# Mutating a nanobody against an archease domain-containing protein

The target is a bacterial archease domain-containing protein, or possibly one domain of it.

Target sequence: MSANIEPIDHDADAGFEITADSLPELFRAAALGMLDIILDRRKLESRTTRLVAVENESADLLLVDFLSEILSVVQGDRFGMFDIEMGEVTEKLAIAEVSGQRGIPMDAVKTEIKQVTYHQLKTEKNKTGQWVARVIFDL

Starting nanobody, numbered sequentially rather than by an antibody scheme: DVQLQESGGGLVQAGGSLRLSCAASGSDFDFEISGWWRQAPGKEREFVARILSDGSTGLADSVKGRFTISIDSAENTLALQMNRLKPEDTAVYYCFAFDDSSYWGQGTQVTVSS

Predicted complex (target, then binder):
Amino acid sequence: MSANIEPIDHDADAGFEITADSLPELFRAAALGMLDIILDRRKLESRTTRLVAVENESADLLLVDFLSEILSVVQGDRFGMFDIEMGEVTEKLAIAEVSGQRGIPMDAVKTEIKQVTYHQLKTEKNKTGQWVARVIFDL
Amino acid sequence: DVQLQESGGGLVQAGGSLRLSCAASGSDFDFEISGWWRQAPGKEREFVARILSDGSTGLADSVKGRFTISIDSAENTLALQMNRLKPEDTAVYYCFAFDDSSYWGQGTQVTVSS
Repeated sequence: MSANIEPIDHDADAGFEITADSLPELFRAAALGMLDIILDRRKLESRTTRLVAVENESADLLLVDFLSEILSVVQGDRFGMFDIEMGEVTEKLAIAEVSGQRGIPMDAVKTEIKQVTYHQLKTEKNKTGQWVARVIFDL
Repeated sequence: DVQLQESGGGLVQAGGSLRLSCAASGSDFDFEISGWWRQAPGKEREFVARILSDGSTGLADSVKGRFTISIDSAENTLALQMNRLKPEDTAVYYCFAFDDSSYWGQGTQVTVSS
């Protein structure tokens, strides 16, 4: 079970391409990759947990909703998210337990993401049966 | 506020069965998503099963064919029927519910002896 994540460097934007053996691995890698843009997770602790769950019509829209919900929990609720355990992930449903701490230390903040975009969005199964995704963030 | 309370845990021999229940205080058991996670000693919490408001269910691969999740309309509870239990199923089982907010129960211990 593995996932590979490759950063995409755009002028005012950030993003990834991800290849993973399964949807849960793809979603986890995308979320952790986004967290590493905005936080230094080494400066956080796992003291409490929350549930994150999203539903949508397709894997593309689902991934955007999932990442947007995590972004809202971190930046909106000021939750210092340390790690993510995926539950069930299908093309229409993602459930995860996120762990971290209430409050984000000033030295743990790296960058703010304005939003998860639909720009060049890709979430599909390739010919070798792996899941491939591309996500671009507006900084 | 909604409070979730699990019941039905205990000690059982391998191959046996248990039925867990989860009740919500201050609310009907009518959430968009509800289900169970579990945590074994020294391990991270792991997903077990969920049921959606439309009645559709999903289970972790490790429990498919052995566990069944349902809403008991008469009791207004969430239930997890656990059959053919294995020592590896030993864990604290946590009920969860989700709509606009997430809710967790306190957990109920299930111990499966060999």

All structures and outcomes here were predicted by computation, and none was measured.

## Round 1: R50A/G58K

The starting nanobody was the first template. R50A/G58K replaced its Arg50, which formed a salt bridge with target Glu88 and lay against Leu93 and Ile95, and its Gly58, which grazed Glu88. The variant ranked far lower and could not be placed reliably on the target. Losing the arginine's charge and reach was a plausible cause, though the lysine may have contributed.

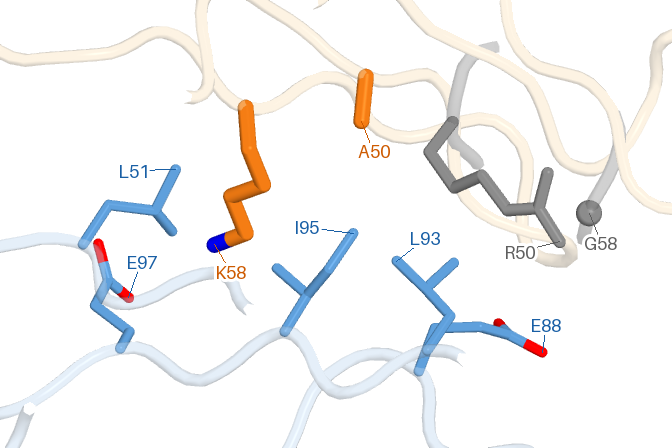
R50A/G58K near target Glu88, Leu93 and Ile95, with old side chains gray, new ones orange and target residues blue. Only one of the repeated predictions is pictured each time, with dashes for its possible hydrogen bonds; a bond that most other predictions lack is treated as absent in the text.

## Round 2: R50Y/G58P/F98S

R50Y/G58P/F98S changed the same two CDR2 positions plus Phe98 in CDR3, which rested on target Leu51 and Ala53. Predicted binding was greatly reduced, with no dependable binding geometry. Tyrosine cannot replace a salt bridge, serine offers little hydrophobic surface and proline restricts the backbone, so any of them could have been responsible.

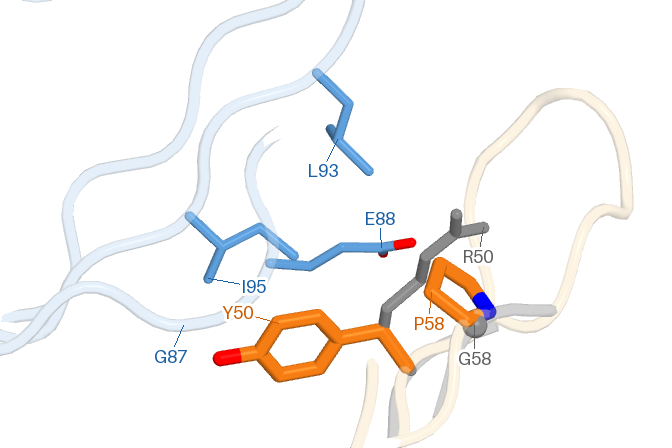
R50Y/G58P laid onto the template's pose, beside target Gly87, Glu88, Leu93 and Ile95.

## Round 3: S102M

S102M lengthened a small CDR3 residue that touched target Leu51. This single mutation was predicted to destabilize the complex severely, leaving the nanobody's placement uncertain. Although methionine often pairs well with leucine, this position probably suited a short polar side chain better.

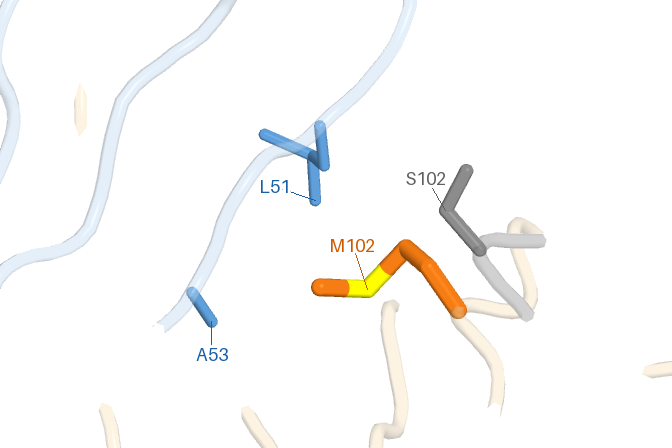
S102M beside target Leu51 and Ala53.

## Round 4: F96M/F98N/S102M

F96M/F98N/S102M altered three CDR3 residues that contacted target Leu51, with Phe98 also reaching target Ala53. The modelled interface deteriorated sharply, and no new contacts could be assigned. S102M had been damaging alone, so the result said little about either phenylalanine.

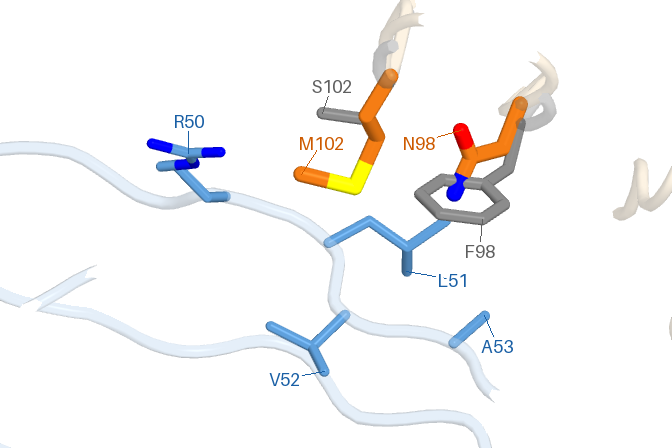
F98N/S102M overlaid on the template's pose, with target Arg50 through Ala53.

## Round 5: R50H/L52F/F98K

R50H/L52F/F98K replaced the nanobody's arginine paired with target Glu88, its leucine skimming target Glu55 and Leu93, and its phenylalanine over target Leu51 and Ala53. The design ranked far lower and had no trustworthy docked arrangement. Histidine, shorter and mostly neutral, was probably a poor substitute for arginine, and lysine would have brought charge to a hydrophobic patch.

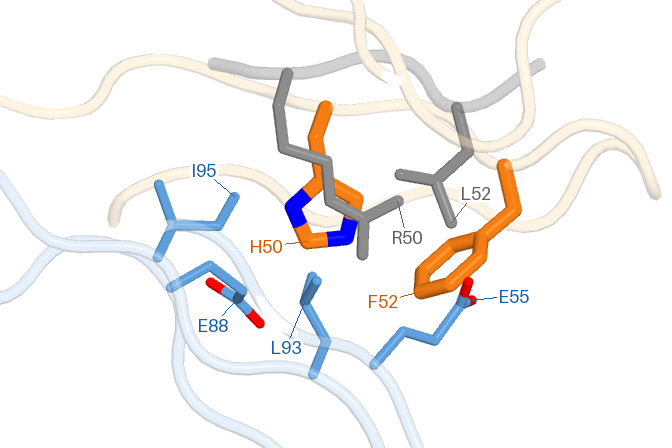
R50H/L52F near target Glu55, Glu88, Leu93 and Ile95.

## Round 6: F98I

F98I exchanged the ring lying on target Leu51 and Ala53 for a smaller, branched side chain. Predicted binding was improved, and this variant became the template.

Nanobody Ile98 kept the contact with Leu51 but not Ala53, while framework Glu44 stopped pressing against target Glu85. Isoleucine may have fitted better while preserving hydrophobic contact, and easing an encounter between two negative charges may also have helped.

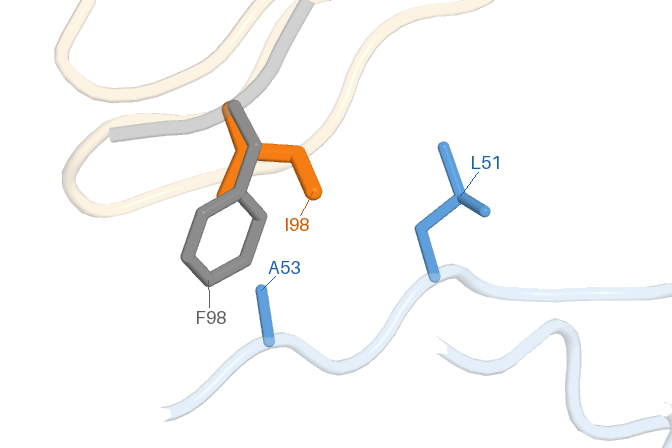
F98I beside target Leu51 and Ala53.

## Round 7: I33V/S102D

I33V/S102D trimmed a CDR1 residue that lightly touched target Ala53, Leu93 and Ile95, and replaced the serine beside target Leu51. The pair was predicted to stabilize the complex and joined F98I in the template.

Nanobody Asp102 lay against target Arg50 and Leu51, forming a salt bridge with the former and a hydrogen bond to the latter's backbone. Val33 only brushed target Ala53 and Ile95, while nanobody Leu52 settled onto target Leu93. The aspartate's polar bonds, which methionine could not have supplied, offered the likeliest explanation, but neither mutation was tested alone.

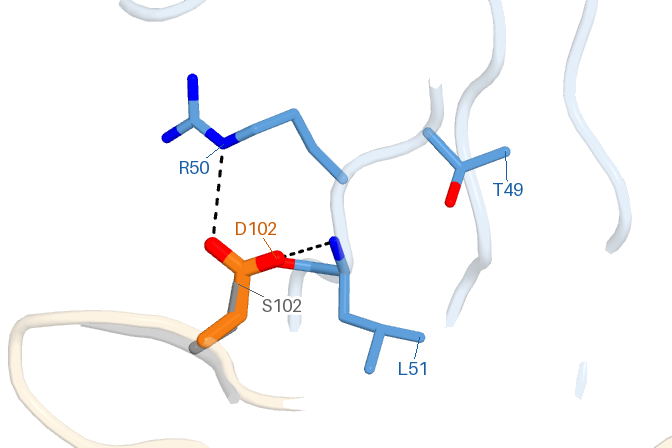
S102D with target Thr49, Arg50 and Leu51.

## Round 8: F96Y/I98V/Y103V

F96Y/I98V/Y103V changed two residues seated on target Leu51 and a tyrosine that just reached it. The variant ranked far below the template.

Tyr96 and Val98 still met target Leu51, and both Val98 and Val33 gained packing against target Ala53, while Val103 had no lasting contact. These contacts did not explain so large a drop. Burying the new hydroxyl of Tyr96 was one possible cost.

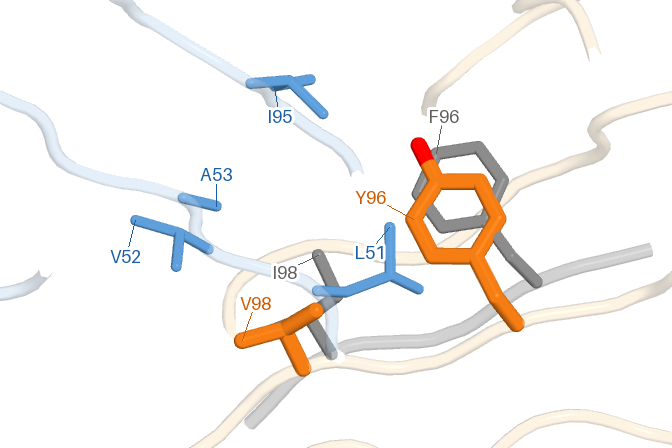
F96Y/I98V near target Leu51, Val52, Ala53 and Ile95.

## Round 9: F96Y/D102F

F96Y/D102F added a hydroxyl to the ring on target Leu51 and replaced the aspartate bonded to target Arg50 and Leu51. The modelled interface deteriorated badly, and no reliable complex emerged. Phenylalanine's side chain can form neither polar bond, which probably mattered, although F96Y had also been part of the previous loss.

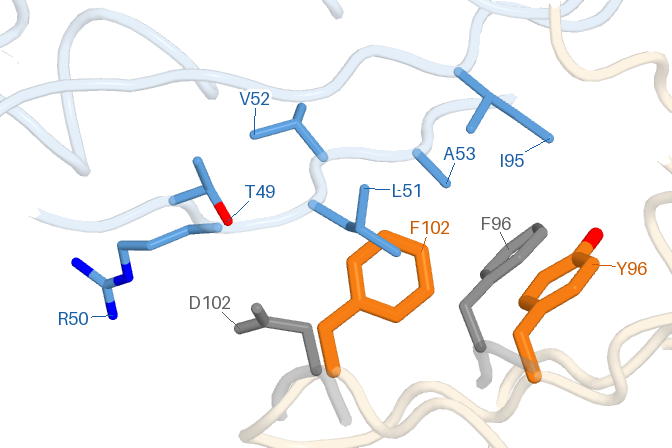
F96Y/D102F with target Thr49 through Ala53 and Ile95.

## Round 10: L52A/G58N

L52A/G58N shortened the leucine now resting on target Leu93 and enlarged the glycine near target Glu88. Predicted binding was much reduced, and the nanobody's position became uncertain. Lost hydrophobic contact or crowding at position 58 could have accounted for this.

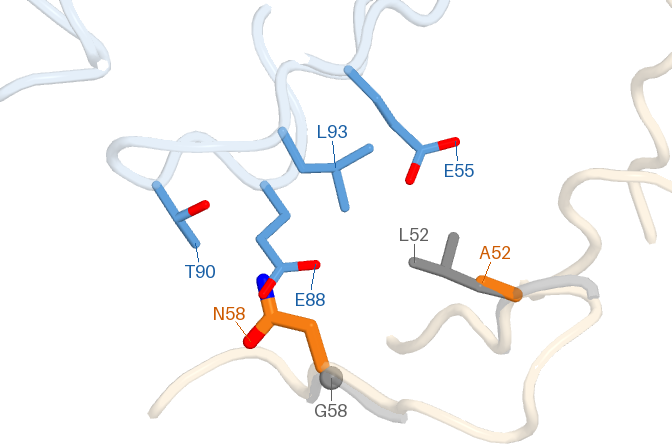
L52A/G58N superimposed on the template's pose, near target Glu55, Glu88, Thr90 and Leu93.

## Round 11: F29M

F29M replaced a CDR1 residue with no persistent target contact. Predicted binding was essentially unchanged, and the template was kept. Met29 did not engage the target either, which probably explained the indifference.

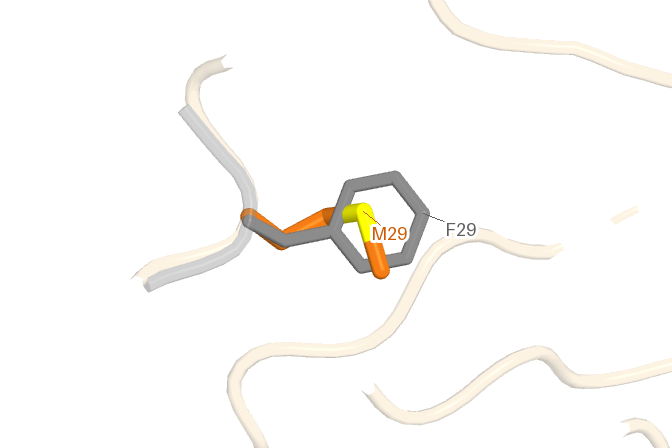
F29M, with no target residue close enough to draw.

## Round 12: F96I/D102A

F96I/D102A removed the ring against target Leu51 and the carboxylate paired with target Arg50. Together they were predicted to destabilize the complex strongly, and no credible binding mode remained. Alanine's smallness evidently did not rescue the pair, which may have suffered from lost polar bonds, lost aromatic packing or both.

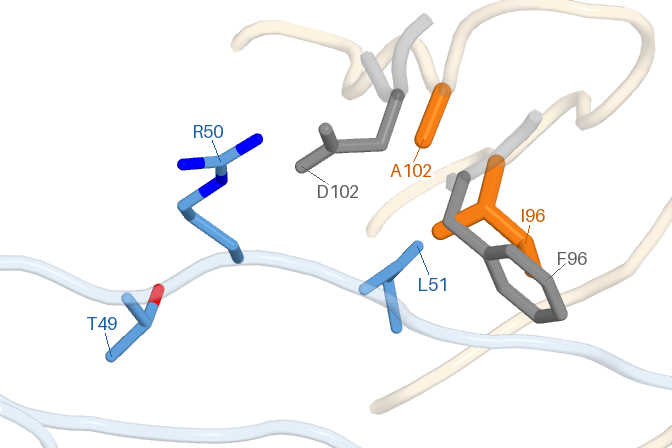
F96I/D102A beside target Thr49, Arg50 and Leu51.

## Round 13: V33T/L52T/Y103M

V33T/L52T/Y103M replaced the leucine on target Leu93 and two marginal contacts: Val33 near target Ala53 and Ile95, and Tyr103 near target Leu51. This design ranked far lower.

Thr33 kept the same faint contacts, Thr52 merely grazed target Glu55 and Leu93, and Met103 held no steady contact. Framework Trp104 also lost a hydrogen bond to target Thr49. Several small losses may have added up.

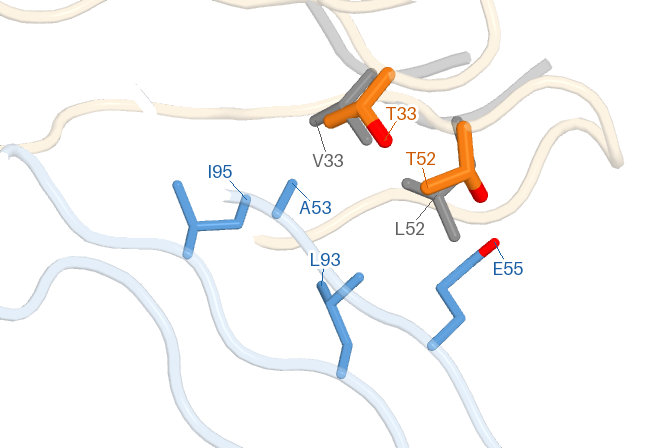
V33T/L52T near target Ala53, Glu55, Leu93 and Ile95.

## Round 14: R50N/F96T

R50N/F96T shortened the nanobody arginine spanning target Glu88, Leu93 and Ile95, and the phenylalanine on target Leu51. The modelled interface deteriorated markedly.

Asn50 touched target Ile95 and made a hydrogen bond to Glu88 in place of the salt bridge, while Thr96 still reached target Leu51. Elsewhere, Asp102 lost its salt bridge to target Arg50, and Trp104 its hydrogen bond to target Thr49. These losses apparently outweighed new packing by Val33 on target Ile95 and Ile98 on target Ala53.

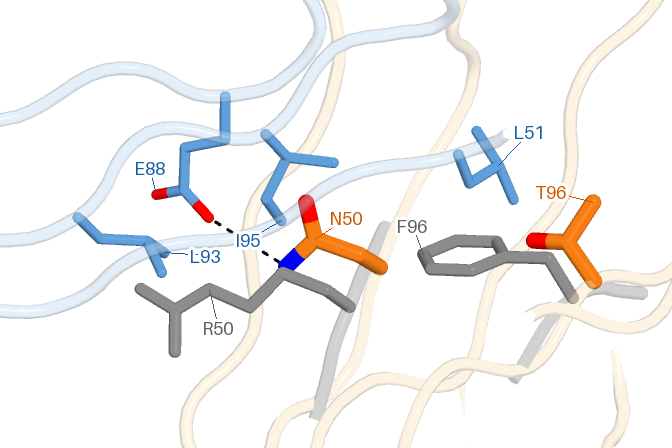
R50N/F96T with target Leu51, Glu88, Leu93 and Ile95.

## Round 15: F29M/E32R/S56D

F29M/E32R/S56D changed three residues that lacked stable target contacts in the template. The variant ranked higher and became the new template.

Only Arg32 gained a contact, a hydrogen bond to the backbone of target Ala53. The charge reversal may also have helped, since Glu32 had sat near target Glu55 in the starting model. With F29M neutral alone, E32R was the most plausible contributor, though its effect was never isolated.

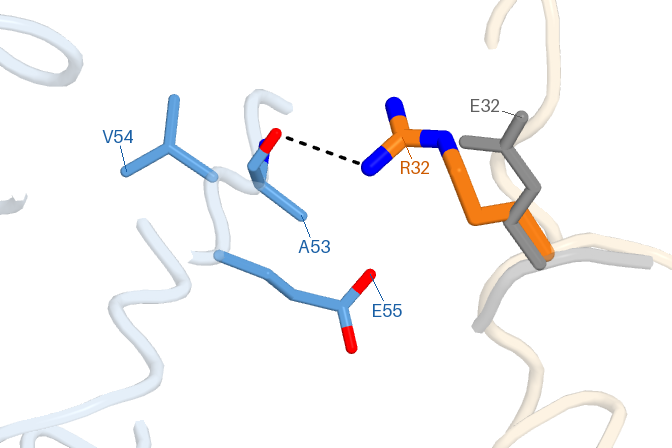
E32R beside target Ala53, Val54 and Glu55.

## What the predictions favored

The best design came from round 15, carried F29M/E32R/I33V/S56D/F98I/S102D and ranked far higher than the start, with a confidently modelled interface.

Final sequence: DVQLQESGGGLVQAGGSLRLSCAASGSDMDFRVSGWWRQAPGKEREFVARILSDGDTGLADSVKGRFTISIDSAENTLALQMNRLKPEDTAVYYCFAIDDSDYWGQGTQVTVSS

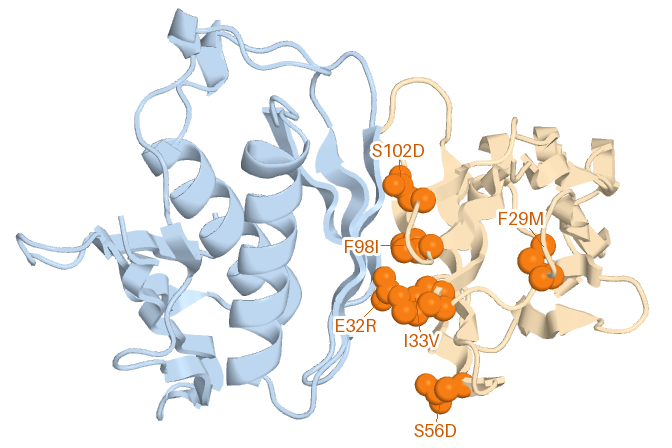
The final complex, with the target pale blue, the nanobody pale orange and side chains that differ from the start as orange spheres.

The predictions favored hydrophobic cover over the target's strands, centred on Leu51. The nanobody supplied it through Trp37, Phe96, Ile98 and Trp104, with Ile98 also reaching target Val52 and Phe47 covering target Gly87 and Glu88. At position 98, isoleucine was preferred to phenylalanine.

Complementary charges surrounded that patch: nanobody Arg50 with target Glu88, Arg45 with target Glu97, and Asp102 with target Arg50. Asp102 and Arg32 added hydrogen bonds to the target's backbone, and Trp104 made one to target Thr49.

The predictions argued against hydrophobic residues at nanobody position 102 and, less directly, polar ones at 98. Every variant replacing nanobody Arg50, Leu52, Gly58, Phe96 or Tyr103 also ranked far lower. Those residues were only changed in combinations, so keeping them is the cautious choice, although none was shown to be individually essential.